Substitutions in a minibinder against a CSD domain-containing protein

The target is a CSD domain-containing protein from unclassified Gammaproteobacteria.

Target sequence: MQHELEEGQTQGTVKWFSDKKGFGFICADEYEGDIFVHHKDIVGKGFRKLLVGQQVSFVAIDGDRGVQASEVRILA

Starting binder sequence: KKKKKKKKKALNNLSGGIEKIVEEFLEDMEEEIEESAKRQGMPEEEIERMKRYAKIFLAEYLLREVLKKLN

This is the structural model for those sequences.
């Protein structure tokens, strides 16, 4: 059985998100701090927003300023 | 020497206007985070961490928006 997550994606939970400003934070066990997510990095059509408590998959970008999420997808 | 002083005064005037725009955006952002997170029952320490991270990551986006308007 094959999964699309072979690209090194991470699973996390939405901690907070602002519809108005289009950004939020994700938490995941692999990372100690909060993970920044901008609405432009959410994959999909229509409303690209997240809800607190949603399970998501994402690609972590570990930079000098902290960890950002990219290719964010809602799992459940 | 006098050129350096005139240049510094001009930069201060320009940065004062941009600084106010950025400051107002960040204050509104912090209020939104605080009100929303308190409603969810988040601990104050966690709220302050979120505010700090939001400022760091949004600074890049704010700079890009300012640069777009200067073009």
């Amino acid at each position: 059985m094959q999964h699309e997550l072979e690209e090194g994606q991470t699973q996390g939970t939405v901690k907070w998100f602002s519809d108005k400003k289009g950004f939020g934070f994700i938490c995941a066990d692999e990372y100690e701090g909060d993970i920044f997510v901008h609405h432009k990095d959410i994959v999909g059509k229509g409303f690209r927003k997240l809800l607190v408590g949603q399970q998501v998959s994402f690609v972590a970008i570990d930079g000098d300023r902290g960890v950002q999420a990219s290719e964010v997808r809602i799992l459940a | 020497k006098k050129k350096k002083k005139k240049k510094k005064k001009a930069l201060n005037n320009l940065s004062g206007g941009i600084e106010k725009i950025v400051e107002e955006f960040l204050e509104d952002m912090e209020e939104e985070i605080e009100e929303s997170a308190k409603r969810q029952g988040m601990p104050e320490e966690e709220i302050e961490r979120m505010k700090r991270y939001a400022k760091i990551f949004l600074a890049e986006y704010l700079l890009r928006e300012v640069l777009k308007k200067l073009n």

Every structure and effect reported here is computed rather than measured.

Trial 1. The substitutions are F25E and Q40L, in binder helix 1, where Phe25 rests against target Lys21 and Gln40 against target Val52. Predicted call: the pair enhances binding, and the variant becomes the working design. Glu25 forms a salt bridge with target Lys21, while binder Glu32 loses its own. Leu40 only grazes target Trp16 and Val52, but binder Met42 gains contact with that tryptophan. An acid plausibly suits the lysine better than a ring does, though neither substitution is tested alone.

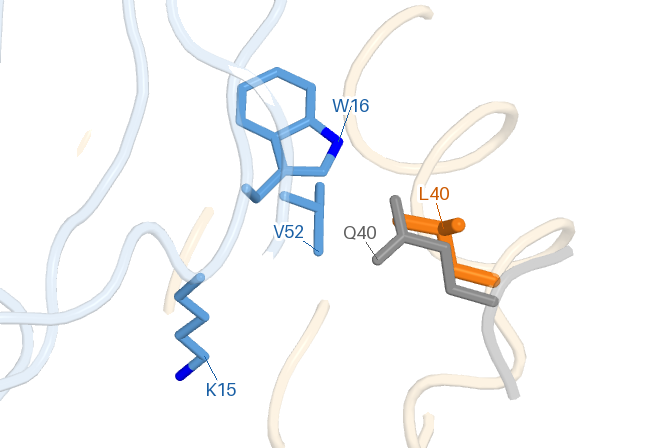
Q40L beside target Lys15, Trp16 and Val52, with the old side chain gray, the new one orange and target residues blue. In every panel, a dashed line is a polar contact in that particular model; some don't hold up in repeat predictions, and the text doesn't count them.

Trial 2. E32N changes a helix 1 glutamate that hydrogen-bonds to target Ser18 and touches Trp16 and Lys21. F57A removes a helix 2 ring lying against target Phe36, Gly66 and Gln68. The double mutation severely compromises predicted affinity and is dropped. The variant cannot be placed reliably on the target, so its contacts are unknown. Trimming contacts from both helices at once may be too costly.

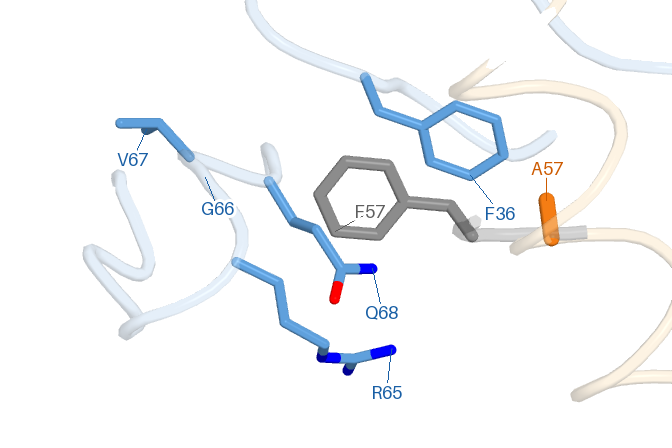
F57A, overlaid on the earlier pose, near target Phe36, Gly66 and Gln68.

Trial 3. M50Q, F57L and L58E alter binder helix 2. Met50 touches target Trp16 and Phe25, Phe57 meets target Phe36, Gly66 and Gln68, and Leu58 covers target Phe23 and Phe36. The mutant is expected to bind far less avidly than the working design, which stays. No trustworthy pose emerges. A likely cost is burying an amide and a charge against aromatic rings, which poorly replace the water these groups give up.

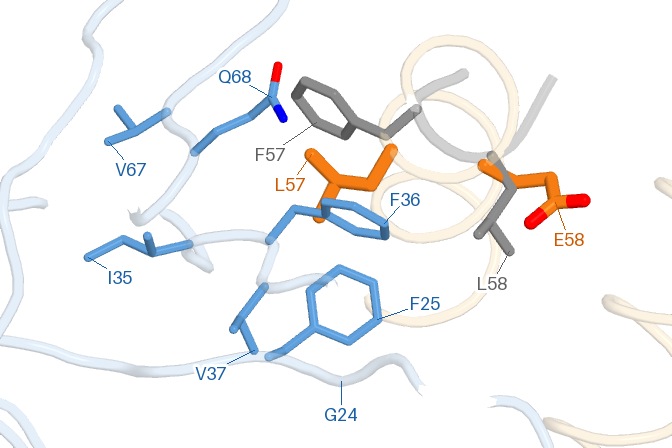
F57L and L58E, overlaid on the earlier pose, near target Phe25, Phe36 and Gln68.

Trial 4. E32K, A37R and Y53R add three positive side chains. Binder Glu32 hydrogen-bonds to target Ser18, Ala37 brushes target Trp16, and Tyr53 lies on target Phe25 and Asp34. With these substitutions, the modelled binder appears to bind much less tightly, and none is kept. Its placement is uncertain, but the extra charge may be unwelcome on an aromatic surface bordered by lysines.

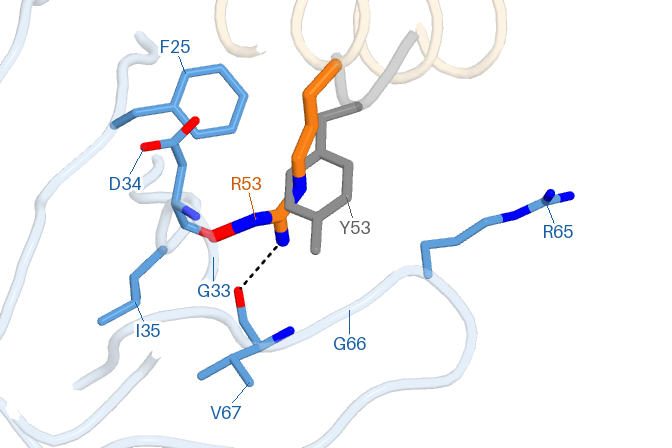
Y53R near target Phe25, Asp34 and Arg65.

Trial 5. R49I and A54T fall in helix 2, where Arg49 just reaches target Asp34 and Ala54 sits against target Phe23. With this pair, the predicted association seems to deteriorate, so the working design stands. There is no dependable pose to inspect. Branched, polar threonine may fit poorly where a methyl group meets the ring, although losing the arginine could also matter.

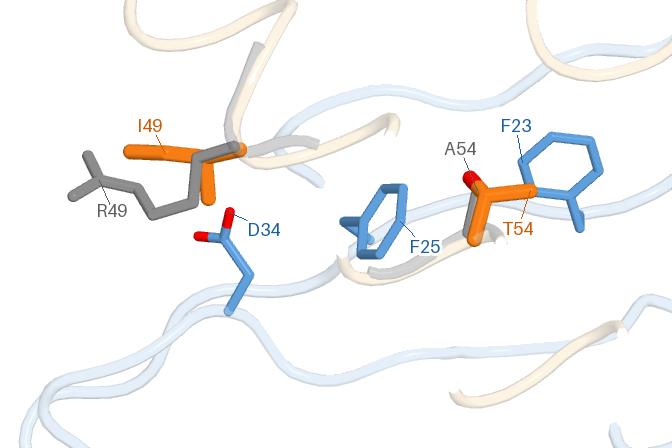
A54T and R49I near target Phe23, Phe25 and Asp34.

Trial 6. L40F enlarges a binder residue that grazes target Trp16 and Val52, and E60D shortens the acid paired with target Arg65. In silico, affinity declines relative to the working design, and both are discarded. Phe40 now packs against both neighbours, Asp60 keeps the salt bridge, and binder Tyr61 trades target Phe36 for target Lys40. These contacts do not readily explain the decline.

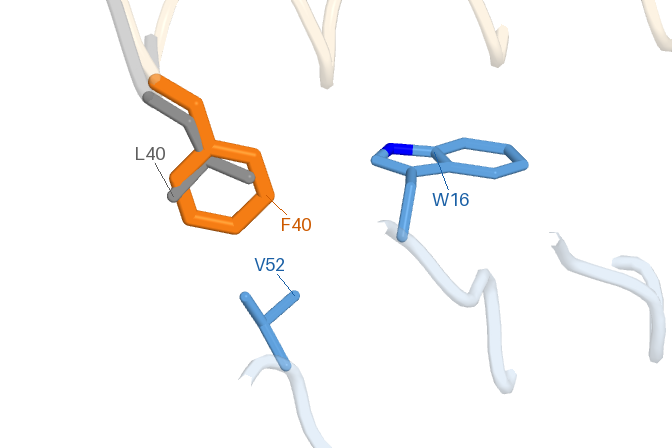
L40F beside target Trp16 and Val52.

Trial 7. Next come Y53L and L58M, in helix 2. Tyr53 contacts target Phe25 and Asp34, and Leu58 contacts target Phe23 and Phe36. Predicted call: binding is enhanced, and both enter the working design. Each new residue keeps the old partners, and Met58 also reaches target His38. Longer, flexible methionine may follow this aromatic surface better, though Leu53 could share the credit. The gain comes despite a few lost contacts, including the salt bridge from binder Glu60 to target Arg65.

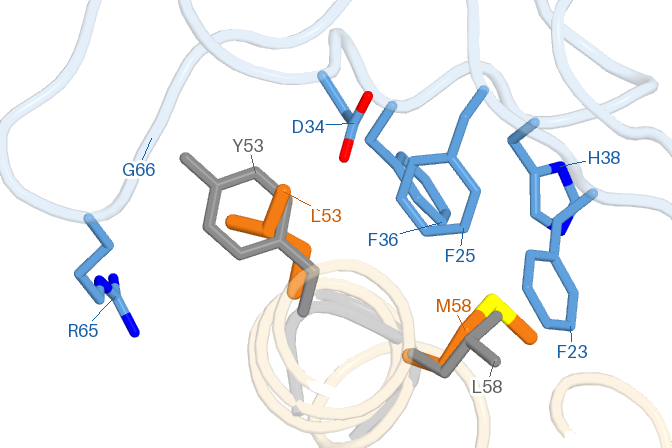
Y53L and L58M among target Phe23, Phe25, Asp34, Phe36 and His38.

Trial 8. The substitutions are M42E, M50I and A54N. Met42, in the loop between the binder's helices, touches target Lys15 and Trp16. Met50 touches both of those and target Phe25, and Ala54 meets target Phe23. The triple mutation sharply compromises computed affinity and is set aside. With no reliable pose, the cause is tentative: two polar groups and a branched chain may spoil the nonpolar cover over the target's rings.

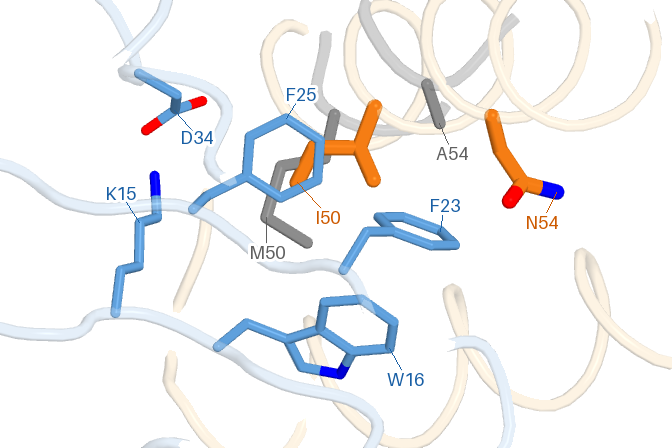
M50I and A54N, overlaid on the earlier pose, near target Lys15, Trp16, Phe23 and Phe25.

Trial 9. K1P, I56E and L62F come together. Binder Lys1, at the N-terminus, and Leu62, in helix 2, have no lasting target contact, while Ile56 leans on target Arg65. The mutant is predicted to bind more avidly than the working design and replaces it. Pro1 stays off the interface, Glu56 only skims target Arg65, and Phe62 reaches target Lys21. Binder Ala54 gains target Phe25, while binder Phe57 touches target Arg65 and Glu60 regains its salt bridge there. The added ring and a small shift in packing may both contribute.

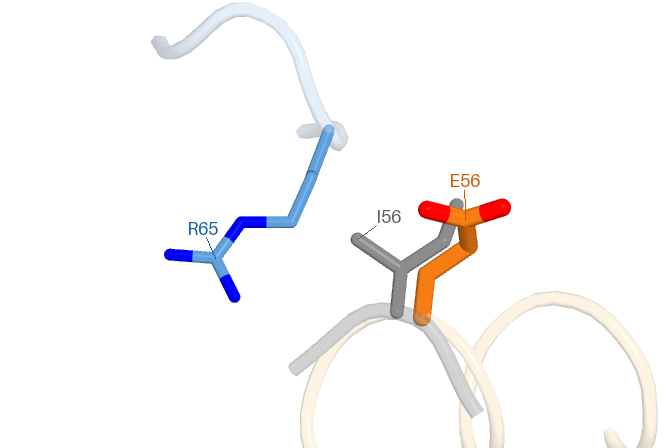
I56E beside target Arg65.

Trial 10. This trial combines E25D, A54L and E56M. Binder Glu25 pairs with target Lys21, Ala54 sits on target Phe23 and Phe25, and Glu56 skims target Arg65. With these changes, the binder appears in prediction to bind far less tightly, and they are not kept. Asp25 loses the salt bridge, Leu54 touches only target Phe23, and Met56 lies along target Arg65. The hydrogen bond from binder Ser36 to target Trp16 also disappears, while binder Glu65 pairs with target Lys40. Such scattered changes suggest that the binder shifts, perhaps pushed by the bulkier leucine.

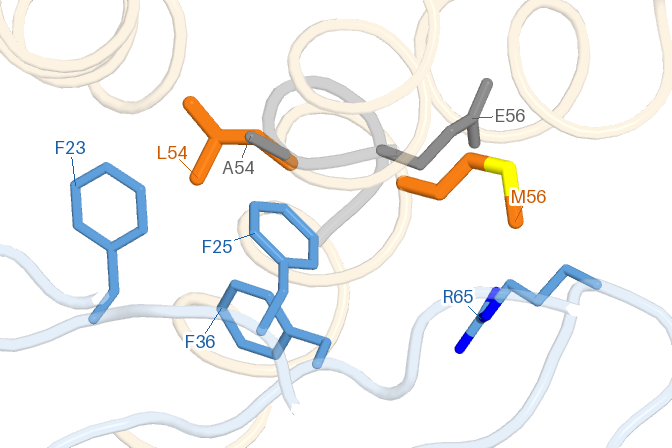
A54L and E56M near target Phe23, Phe25, Phe36 and Arg65.

Trial 11. M42I, L53I and F57N span the loop and helix 2. Met42 touches target Lys15 and Trp16, Leu53 touches target Phe25 and Asp34, and Phe57 covers target Phe36, Arg65, Gly66 and Gln68. The predicted association seems to hold, and the working design is unchanged. Ile42 keeps only target Lys15, and Ile53 meets target Phe25 and Phe36. Asn57 retains target Phe36 and Arg65 and hydrogen-bonds to Gln68. A ring at binder position 57 thus looks dispensable in this combination, possibly because the new bond offsets lost packing.

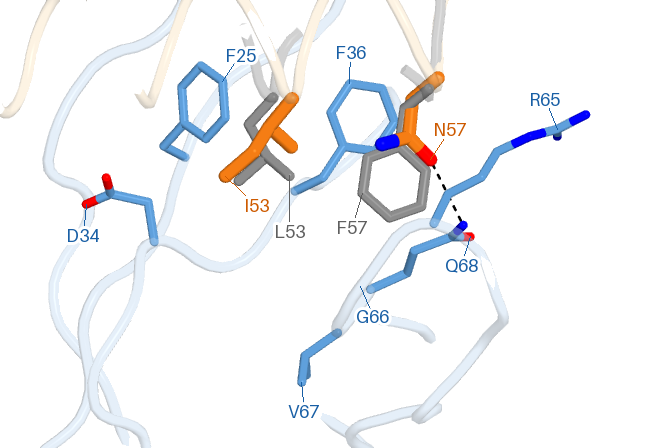
F57N and L53I near target Phe25, Phe36, Arg65 and Gln68.

Trial 12. The substitutions are M29W, L53H and E60K. Met29, in helix 1, rests on target Phe23, Leu53 rests on target Phe25 and Asp34, and Glu60 pairs with target Arg65. In silico, affinity falls far below that of the working design, which is retained. Trp29 spreads over target Lys21, Phe23 and Phe36, His53 hydrogen-bonds to the target backbone at Asp34 and Val67, and Lys60 bonds to target Gln68. However, the salt bridge is gone and binder Met58 loses all three aromatic partners. The large tryptophan may displace packing worth more than it adds.

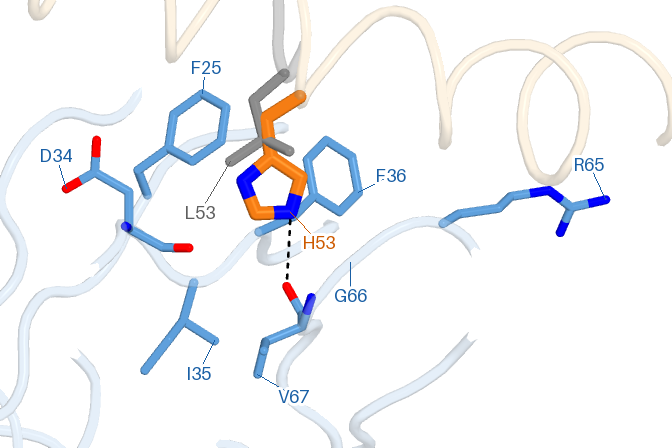
L53H near target Phe25, Asp34 and Val67.

Trial 13. L40I changes a binder residue in light contact with target Trp16 and Val52, and E46M removes a helix 2 acid that forms a salt bridge with target Lys15. Predicted call: the pair reduces binding, and it is dropped. Ile40 makes no consistent contact, Met46 hardly reaches target Lys15, and binder Met50 loses that lysine too. The missing charge pair is a plausible cause, though it is not isolated.

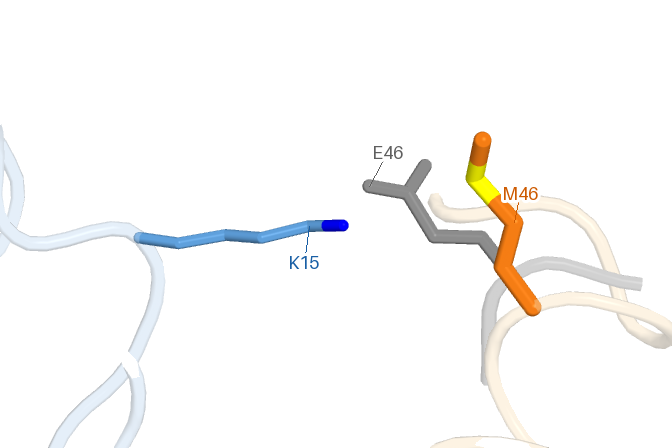
E46M beside target Lys15.

Trial 14. M29A, E46D and E56A each shorten a binder side chain. Met29 touches target Phe23, Glu46 pairs with target Lys15, and Glu56 grazes target Arg65. The triple mutation boosts predicted affinity and is carried forward. Ala29 still meets target Phe23, Asp46 keeps the salt bridge, and Ala56 packs against target Arg65. Binder Arg49 now pairs with target Asp34, although it also nears the like charge of target Lys15. A few packing contacts come and go elsewhere. Smaller side chains may let the helices settle more comfortably on the target.

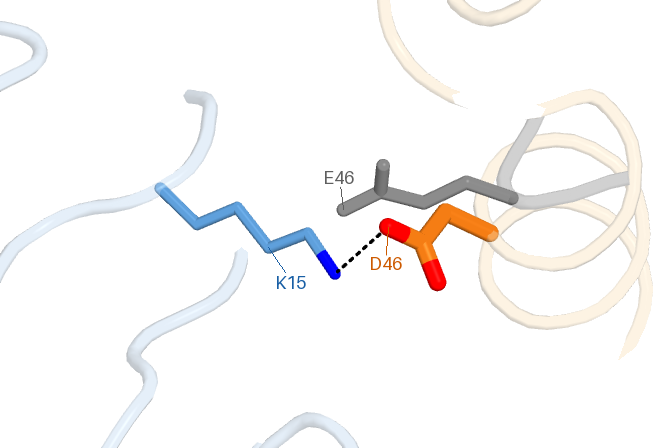
E46D beside target Lys15.

Trial 15. K3R, in helix 1, and K55R, in helix 2, replace binder lysines that have no persistent target contact. The mutant is expected to bind more avidly than the working design and takes its place. Neither arginine makes steady contact either. Binder Arg64 no longer lies close to target Lys40, which may ease repulsion, but the contacts offer no direct explanation.

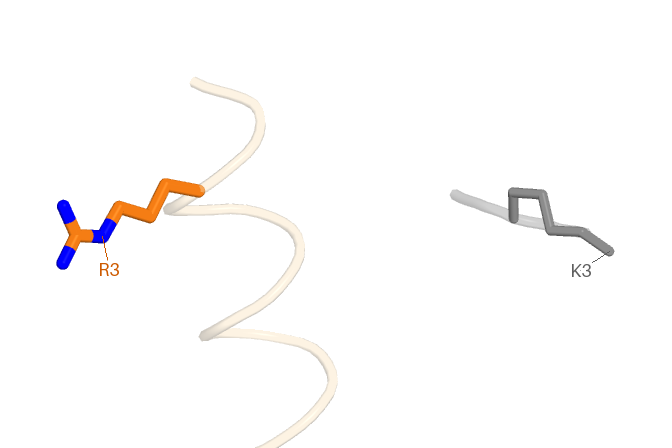
K3R, with the old binder overlaid on the new pose and no target residue near enough to draw.

Trial 16. A54V and Y61S sit in helix 2. Ala54 touches target Phe23, while Tyr61 lies against target Phe36 and His38 and hydrogen-bonds to Gln68. With this pair, the modelled binder appears to bind much less tightly, so the working design stays. Val54 still touches target Phe23, but Ser61 only brushes target His38. Serine is probably too short to replace the tyrosine's packing or hydrogen bond, and valine may add crowding.

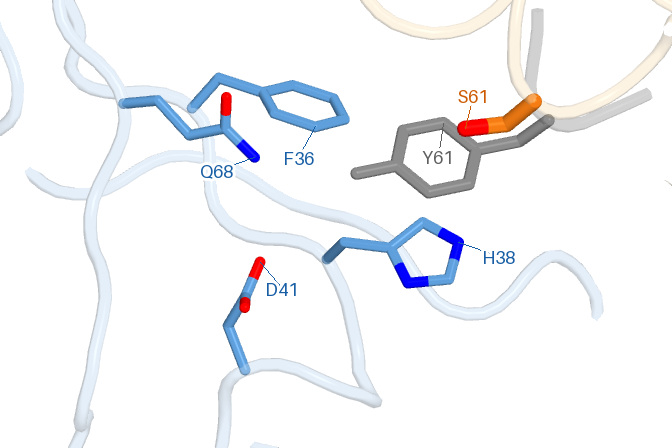
Y61S near target Phe36, His38, Asp41 and Gln68.

Trial 17. The substitutions are S36A, L53Y and A56Q. Binder Ser36 hydrogen-bonds to target Trp16, Leu53 touches target Phe25 and Asp34, and Ala56 touches target Arg65. The predicted association seems to deteriorate greatly, and none is adopted. Ala36 loses steady contact, Tyr53 keeps the leucine's partners, and Gln56 makes a backbone hydrogen bond with target Arg65. Losing the serine hydroxyl is a likely cost, and the added bulk on helix 2 may contribute.

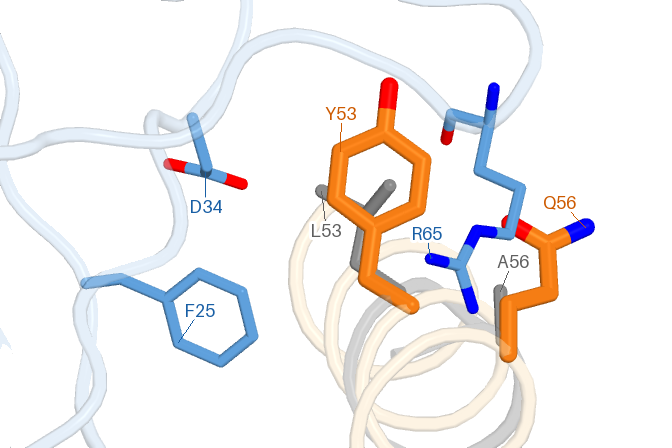
L53Y and A56Q near target Phe25, Asp34 and Arg65.

The best design overall comes from trial 15. It has a confidently modelled interface and is predicted to bind far better than the start. It carries K1P, K3R, F25E, M29A, Q40L, E46D, Y53L, K55R, I56A, L58M and L62F.

Final binder sequence: PKRKKKKKKALNNLSGGIEKIVEEELEDAEEEIEESAKRLGMPEEDIERMKRLARAFMAEYFLREVLKKLN

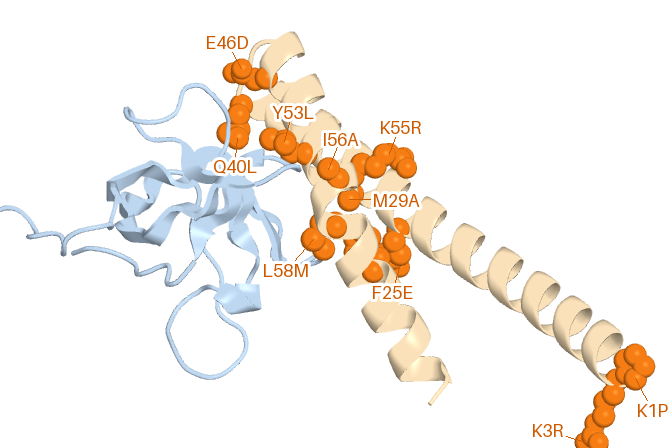
The final complex, with the target pale blue, the binder pale orange and side chains that differ from the start shown as orange spheres.

The predictions favor a close, largely nonpolar cover over target Trp16, Phe23, Phe25, Phe36 and His38. Binder Ile33, Met50, Leu53, Phe57, Met58 and Tyr61 supply it, alongside small alanines at positions 29, 54 and 56. Position 57 also appears to accept a hydrogen-bonding asparagine. Because substitutions always come in groups, each positional preference is an inference.

Around that core, the predictions favor hydrogen bonds from binder Glu32, Ser36 and Tyr61 to target Ser18, Trp16 and Gln68, respectively. They also favor complementary charges: binder Glu25 and Asp28 at target Lys21, Asp46 at target Lys15, Glu60 at target Arg65, and Arg49 at target Asp34. The preferred acid length seems to depend on the site, with glutamate at binder position 25 and aspartate at 46.

The predictions argue against enlarging binder Ala54, since every variant that does so fares worse. Also disfavored, in the combinations tried, are tryptophan at binder position 29, polar or charged replacements at 50 and 58, lysine at 32 or 60, and loss of the acid at 46, the hydroxyl at 36 or the tyrosine at 61. Extra contacts alone do not ensure better predicted binding, especially when they disturb the fit over the target's aromatic rings.